Side-chain substitutions in a minibinder against a Pseudomonas Fis family regulator

The starting design is an 88-residue helical minibinder that lays its first two helices against a Fis family transcriptional regulator from Pseudomonas. All structures and binding effects described here, however plausible, are computed predictions rather than measurements.

Target sequence: MPPGKRELARIERRLMTTLTEACETAKGEIEGFTWLTHAADLNALAETLNVIWVFETQADRKRALVNAKARIFELTALALNEANIDLIPSNLNVRFDSEEECQRTHGGDWNTRLTQSRVSKGG

Starting design: PSLRDFSSHLRQIASYGPQNPELALETAELAQERYRRFMREEGEESEASRLIAEIFDLLEKILREGPDASEEDHARLRELFERARRAV

Predicted structure:
């Protein structure tokens, strides 16, 4: 029997908490990083979880992919572990995005961009 | 946390809001609680800290009211956020 809606909400709330802490840590360490969020299908949380790390500019995003990728994956994995979400590391889906790209393609509308990202894998 | 941290929290909250207003509200409550703890530890009382507290109180009200939230409150939230950005 799958977990009830209330239990899944509790798990997601814990994850939001640990990701918020990761965000604060990363703001002190990673140049150009501005915020993060997650999206998941609660019926398959571990399999569908995406954590999106957002940078101010595309240049900041590219620099982080070269210089901070391992740290970002580490912080994300720690946040999941603290929320008691058991993921095989190869299943950890971390996306890197930017305010600059969202402005260019979606006029700054993150809700539309994040929804399209969920269904558009090729991106 | 800095004012940039709270800008980050506002973005995160907004990203949850349309699809999961309960999560958005809980994120707002967490961010406010973390800010109060940070201020207690730092002893910092400032116009910026009062502005941030006011923003989170208003945001929490708006999220609880959902579709019933007034345009006046939405306009005030935008004004407060703009003032907070300039206070950095």
């Amino acid at each position: 029997m799958p977990p009830g809606k209330r239990e899944l909400a509790r798990i997601e709330r814990r994850l939001m908490t640990t990701l918020t802490e990761a965000c604060e840590t990363a703001k002190g360490e990673i140049e150009g990083f501005t915020w993060l969020t997650h999206a998941a299908d609660l019926n398959a949380l571990a399999e569908t979880l995406n954590v999106i790390w957002v940078f101010e500019t595309q240049a900041d995003r590219k620099r982080a992919l070269v210089n901070a990728k391992a740290r970002i994956f580490e912080l994300t994995a720690l946040a999941l572990n603290e929320a008691n979400i058991d993921l095989i590391p190869s299943n950890l889906n971390v996306r890197f995005d930017s305010e600059e790209e969202c402005q260019r393609t979606h006029g700054g509308d993150w809700n539309t961009r994040l929804t399209q990202s969920r269904v558009s894998k090729g991106g | 946390p800095s004012l940039r941290d709270f800008s980050s929290h506002l973005r995160q909250i907004a990203s949850y809001g349309p699809q999961n207003p309960e999560l958005a509200l809980e994120t707002a409550e967490l961010a406010q609680e973390r800010y109060r703890r940070f201020m207690r530890e730092e002893g910092e009382e400032s116009e910026a800290s009062r502005l941030i507290a006011e923003i989170f109180d208003l945001l929490e009200k708006i999220l609880r009211e959902g579709p019933d939230a007034s345009e006046e409150d939405h306009a005030r939230l935008r004004e407060l956020f703009e003032r907070a950005r300039r206070a950095v």

Binder helix 1 lies along a target helix bearing M16, T20, E24 and K27 and a strand running from T34 to H38. Binder helix 2 adds contacts with the target helix, mainly around E12, R13 and M16. Each mutant carries two binder substitutions and is compared with the template, the best design so far.

The first mutant combines S15D and R34K. Binder S15 rests on target W35 and hydrogen-bonds to T37, while R34, in helix 2, forms a salt bridge with target E24. It ranks far worse, with no reliable pose. A carboxylate may suit the serine's snug site poorly, though the lysine could share the blame.

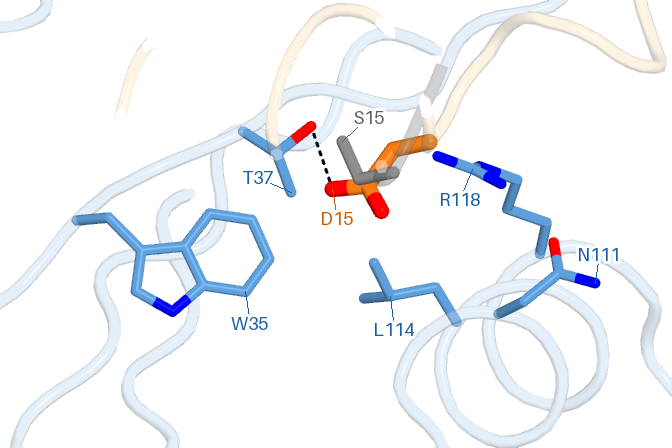
S15D near target W35 and T37, with the old side chain gray, the new one orange and target residues blue. Only one of the repeated predictions is pictured each time, with dashes for its possible hydrogen bonds; the text follows the consensus of the predictions, so the two can differ.

Y16F removes the hydroxyl from a tyrosine that covers target M16 and hydrogen-bonds to H38, and R34V removes the partner of target E24. The pair is predicted to be very harmful. No clear binding mode emerges, perhaps because two polar anchors disappear together.

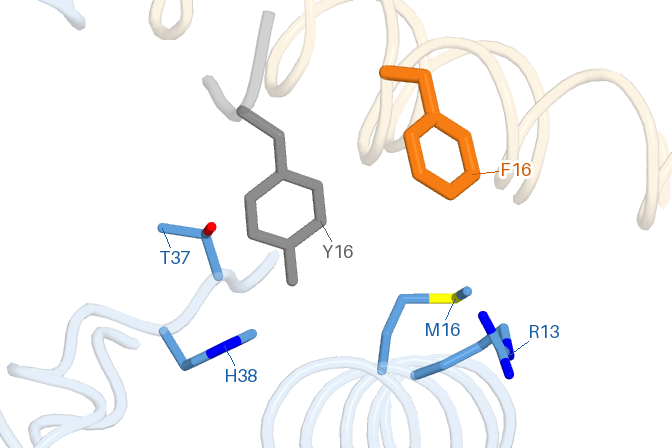
Y16F, overlaid on the earlier pose, near target M16 and H38.

Q12Y and S15T alter helix 1 residues that hydrogen-bond to target T20 and T37, respectively. This mutant ranks far worse and cannot be placed reliably. Both side chains grow, so either might crowd the interface.

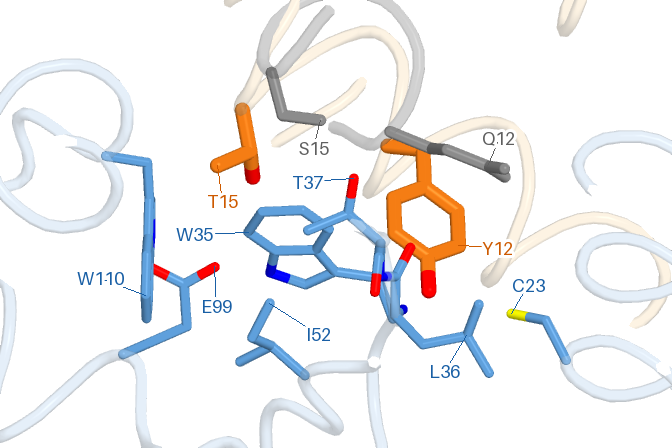
Q12Y and S15T, overlaid on the earlier pose, near target W35, L36 and T37.

Binder R11 lies against target W35 and pairs with E99, while binder L30 touches target M16. Shortening both, with R11V and L30V, is expected to hurt badly. The pose becomes uncertain, plausibly because valine offers neither the reach nor the charge of arginine.

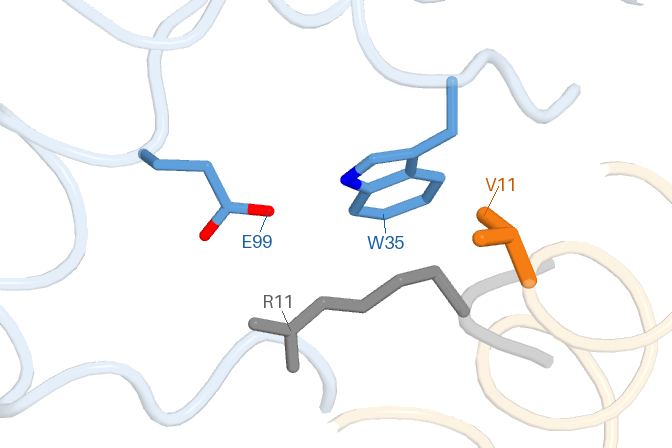
R11V beside target W35 and E99.

S8W replaces a serine hydrogen-bonded to target K27 and the T34 backbone, and H9D a histidine touching target T20 and E24. The mutant ranks better and becomes the template. The tryptophan spreads over target T34, W35 and E99, and the aspartate pairs with target K27. Together these gains seem to outweigh the lost hydrogen bonds and the aspartate's closeness to the like charge of target E24.

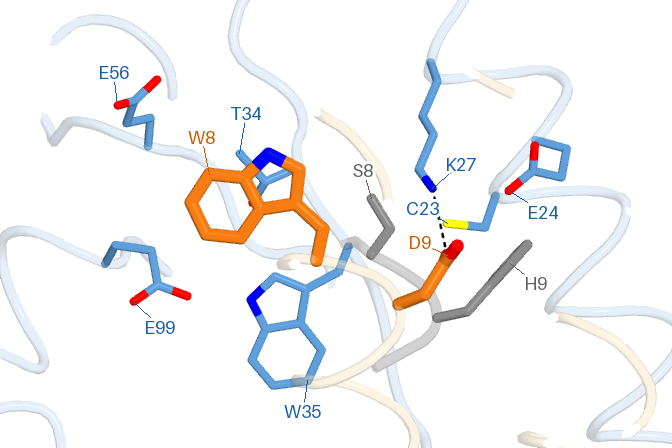
S8W and H9D among target E24, K27, T34, W35 and E99.

S7L changes a residue with no lasting target contact, while Y16R replaces the tyrosine over target M16 and H38. The pair is predicted to be helpful, and both are carried forward. Binder R16 keeps those neighbours, adding a salt bridge to target E12 and a hydrogen bond to the H38 backbone. Binder L7 still has no steady partner, so the arginine is the likelier contributor, although leucine could stabilize the helix.

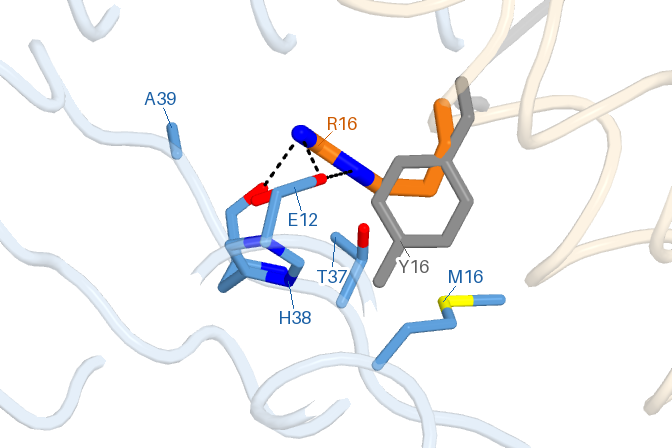
Y16R beside target E12, M16 and H38.

Binder L23, in helix 2, nestles against target E12, R13 and M16, and binder R78, in helix 4, pairs with target D109. With L23D and R78K the design ranks far worse and has no dependable pose. Pressing a charge against methionine and near a glutamate is probably costly.

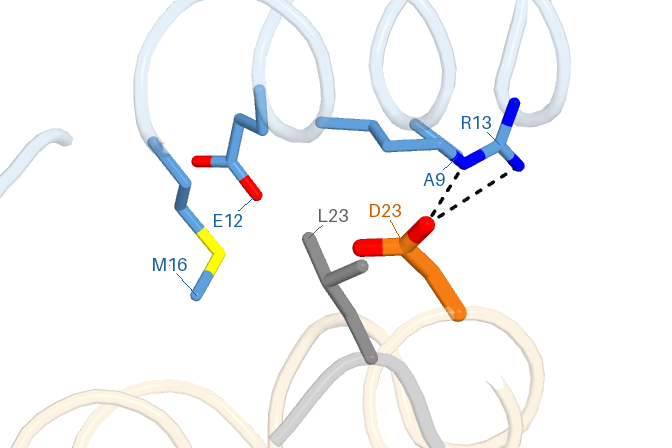
L23D near target E12, R13 and M16.

D9L removes the partner of target K27, and R11V the arginine that meets target W35, W110 and E99. The combination is expected to hurt severely. Its placement is unresolved, which may reflect the loss of salt bridges at both positions.

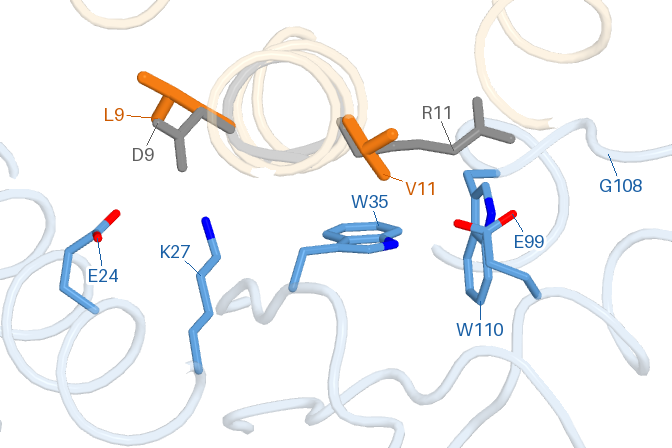
R11V and D9L, overlaid on the earlier pose, near target K27, W35 and E99.

R16Y reverts the arginine contacting target E12, M16 and H38, while R85I changes a helix 4 residue that grazes target E56. The mutant ranks far worse, with no convincing pose. This fits a preference for arginine at binder position 16 without isolating it.

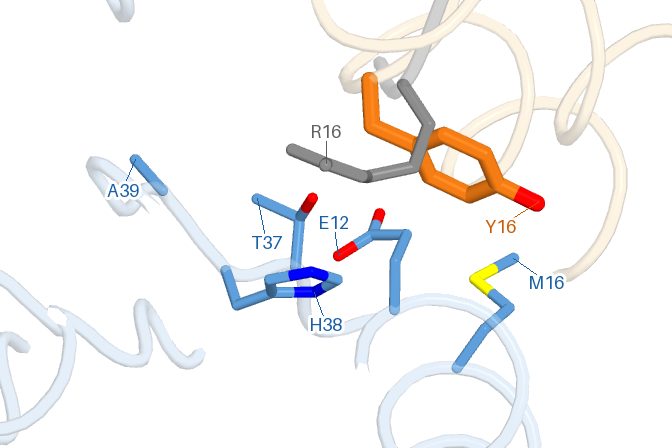
R16Y, overlaid on the earlier pose, near target E12, M16 and H38.

Binder Q19 only brushes target R118, whereas binder E26 forms a salt bridge with target R13. Q19E with E26Y is predicted to be strongly harmful. The complex is poorly defined, and the missing charge opposite target R13 is a plausible cause.

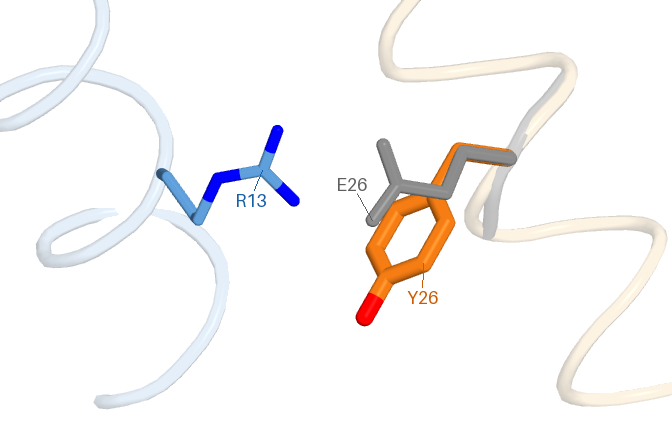
E26Y, overlaid on the earlier pose, beside target R13.

Q12N shortens a side chain that touches target M16 and L36 and hydrogen-bonds to T20, and R78N removes the partner of target D109. The result ranks far worse and lacks a trustworthy pose. Asparagine may be too short at either site.

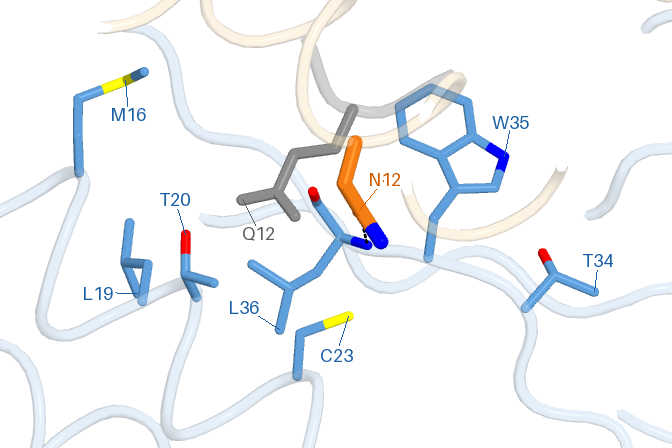
Q12N near target M16, T20 and L36.

A14M and Q19I put hydrophobic side chains at helix 1 positions that skim target N111 and R118. They are expected to hurt considerably. Both remain marginal contacts, while binder Q12 leaves target L36 and binder R78 loses its salt bridge. These shifts do not readily explain so large a drop.

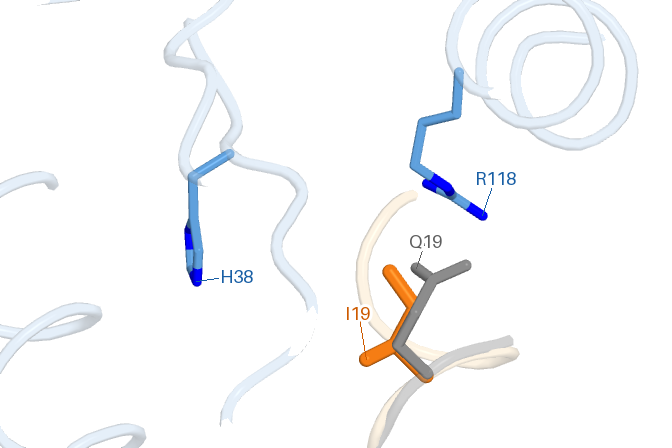
Q19I near target H38 and R118.

N20Y, in a binder loop, and T27Y, in helix 2, enlarge residues that scarcely reach target E12 and M16. The pair is predicted to be harmless but no improvement, so the template stays. Binder Y20 rests on target E12 and L42, and binder Y27 on target M16, suggesting that extra contact alone is not enough.

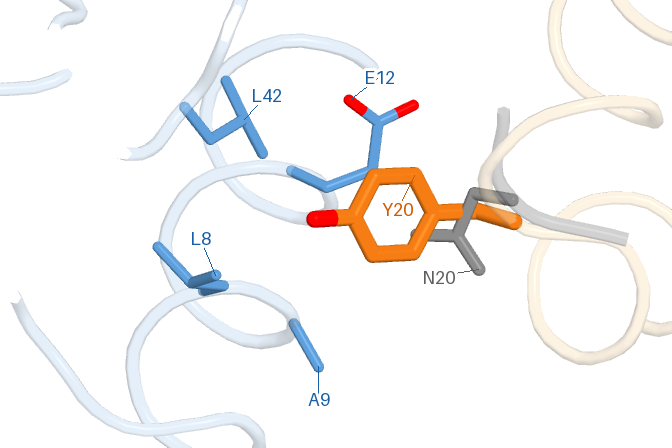
N20Y beside target E12 and L42.

W8R replaces the tryptophan over target T34, W35 and E99, and S15T adds a methyl beside target W35 and T37. This mutant ranks far worse. The threonine keeps the hydrogen bond to target T37, but the arginine approaches target K27, which trades binder D9 for D5 as its partner. Repulsion between the positive charges may contribute, as may threonine's poorer fit in a helix.

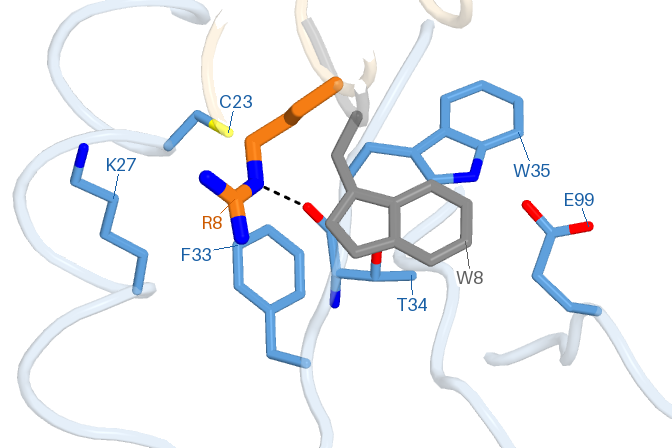
W8R near target K27, T34 and W35.

W8S returns that tryptophan to serine, while Q12Y replaces the glutamine contacting target M16, T20 and L36. The mutant ranks better and is adopted as the template. Binder S8 regains its hydrogen bonds to target K27 and the T34 backbone, though binder D9 loses its salt bridge. The tyrosine lies against target M16, L19, L36, T37 and H38, hydrogen-bonding to the histidine, and appears to fill the groove between helix and strand. Its earlier poor showing may therefore reflect S15T or the different template.

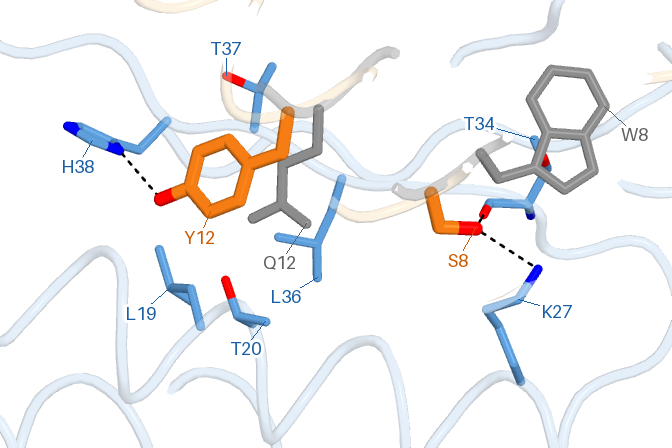
Q12Y and W8S among target L19, K27, T34, L36 and H38.

R11E reverses the charge facing target E99, and Y12V removes the ring from the groove. Together they are predicted to be very harmful. No credible pose remains, as might follow from charge repulsion combined with lost packing.

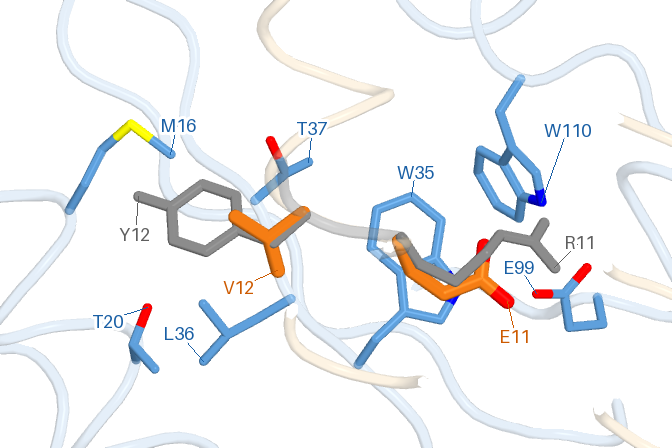
Y12V and R11E, overlaid on the earlier pose, near target M16, W35, L36 and E99.

R4D and Q19R alter opposite ends of helix 1, where contact with target K27 and R118 is faint. The mutant ranks about the same and is not kept. Binder D4 gains a salt bridge to target K27, perhaps too exposed to matter, and binder R19 merely grazes target T115.

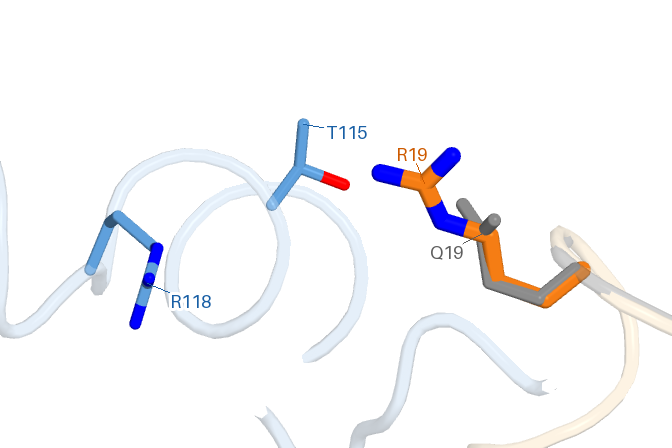
Q19R near target T115 and R118.

R11K changes the residue meeting target W35 and E99, and R85M one that now pairs with target E56. They are predicted to be harmless, without gain, and the template stands. The lysine preserves both the packing and the salt bridge, while the methionine touches target E99. Either long, positive side chain apparently serves at binder position 11.

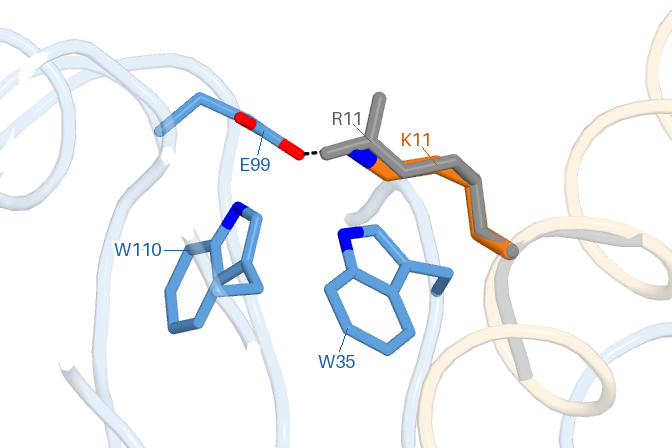
R11K beside target W35 and E99.

R11V and E26L remove the charges paired with target E99 and R13. The mutant ranks far worse. The valine still touches target W35 and the leucine target R13, and binder R85 now pairs with target E99. Packing seems a poor replacement for the original salt bridges, although their separate contributions are unknown.

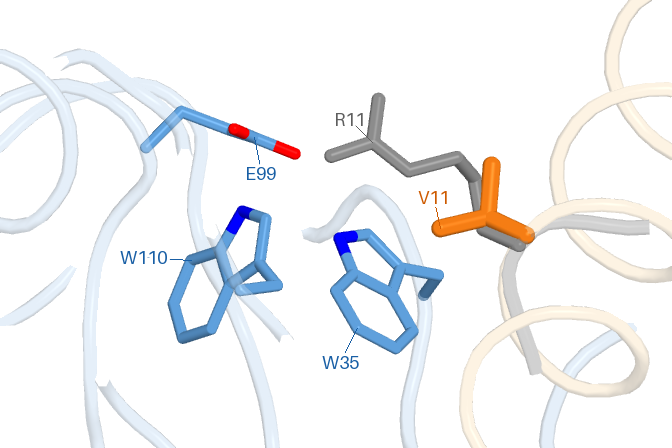
R11V near target W35, E99 and W110.

The best design overall is the template produced by W8S and Q12Y. It differs from the start by S7L, H9D, Q12Y and Y16R, ranks far better, and has a confidently predicted interface.

Final design: PSLRDFLSDLRYIASRGPQNPELALETAELAQERYRRFMREEGEESEASRLIAEIFDLLEKILREGPDASEEDHARLRELFERARRAV

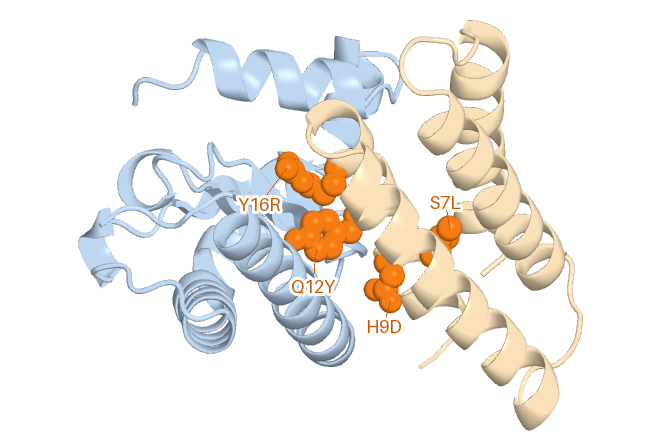
The final complex, with the target pale blue, the binder pale orange and side chains that differ from the start as orange spheres.

The predictions favor an interface carried by binder helix 1, although paired substitutions make each preference an inference. Position 12 suits a tyrosine between the target's helix and strand, position 16 an arginine reaching target E12 and H38, and position 11 an arginine or lysine crossing target W35 to E99. Small hydrogen-bonding serines at positions 8 and 15 accompany them, with tryptophan also workable at 8 alongside binder Q12. On helix 2, the favored designs keep L23 against target M16 and binder E26 opposite target R13.

The same predictions argue against valine or glutamate at binder position 11, short side chains at 12, aspartate or threonine at 15, arginine at 8, aspartate at 23 and loss of the negative charge at 26. Added bulk or charge at the rim, at positions 4, 14, 19, 20 and 27, brings no expected gain in the combinations tried.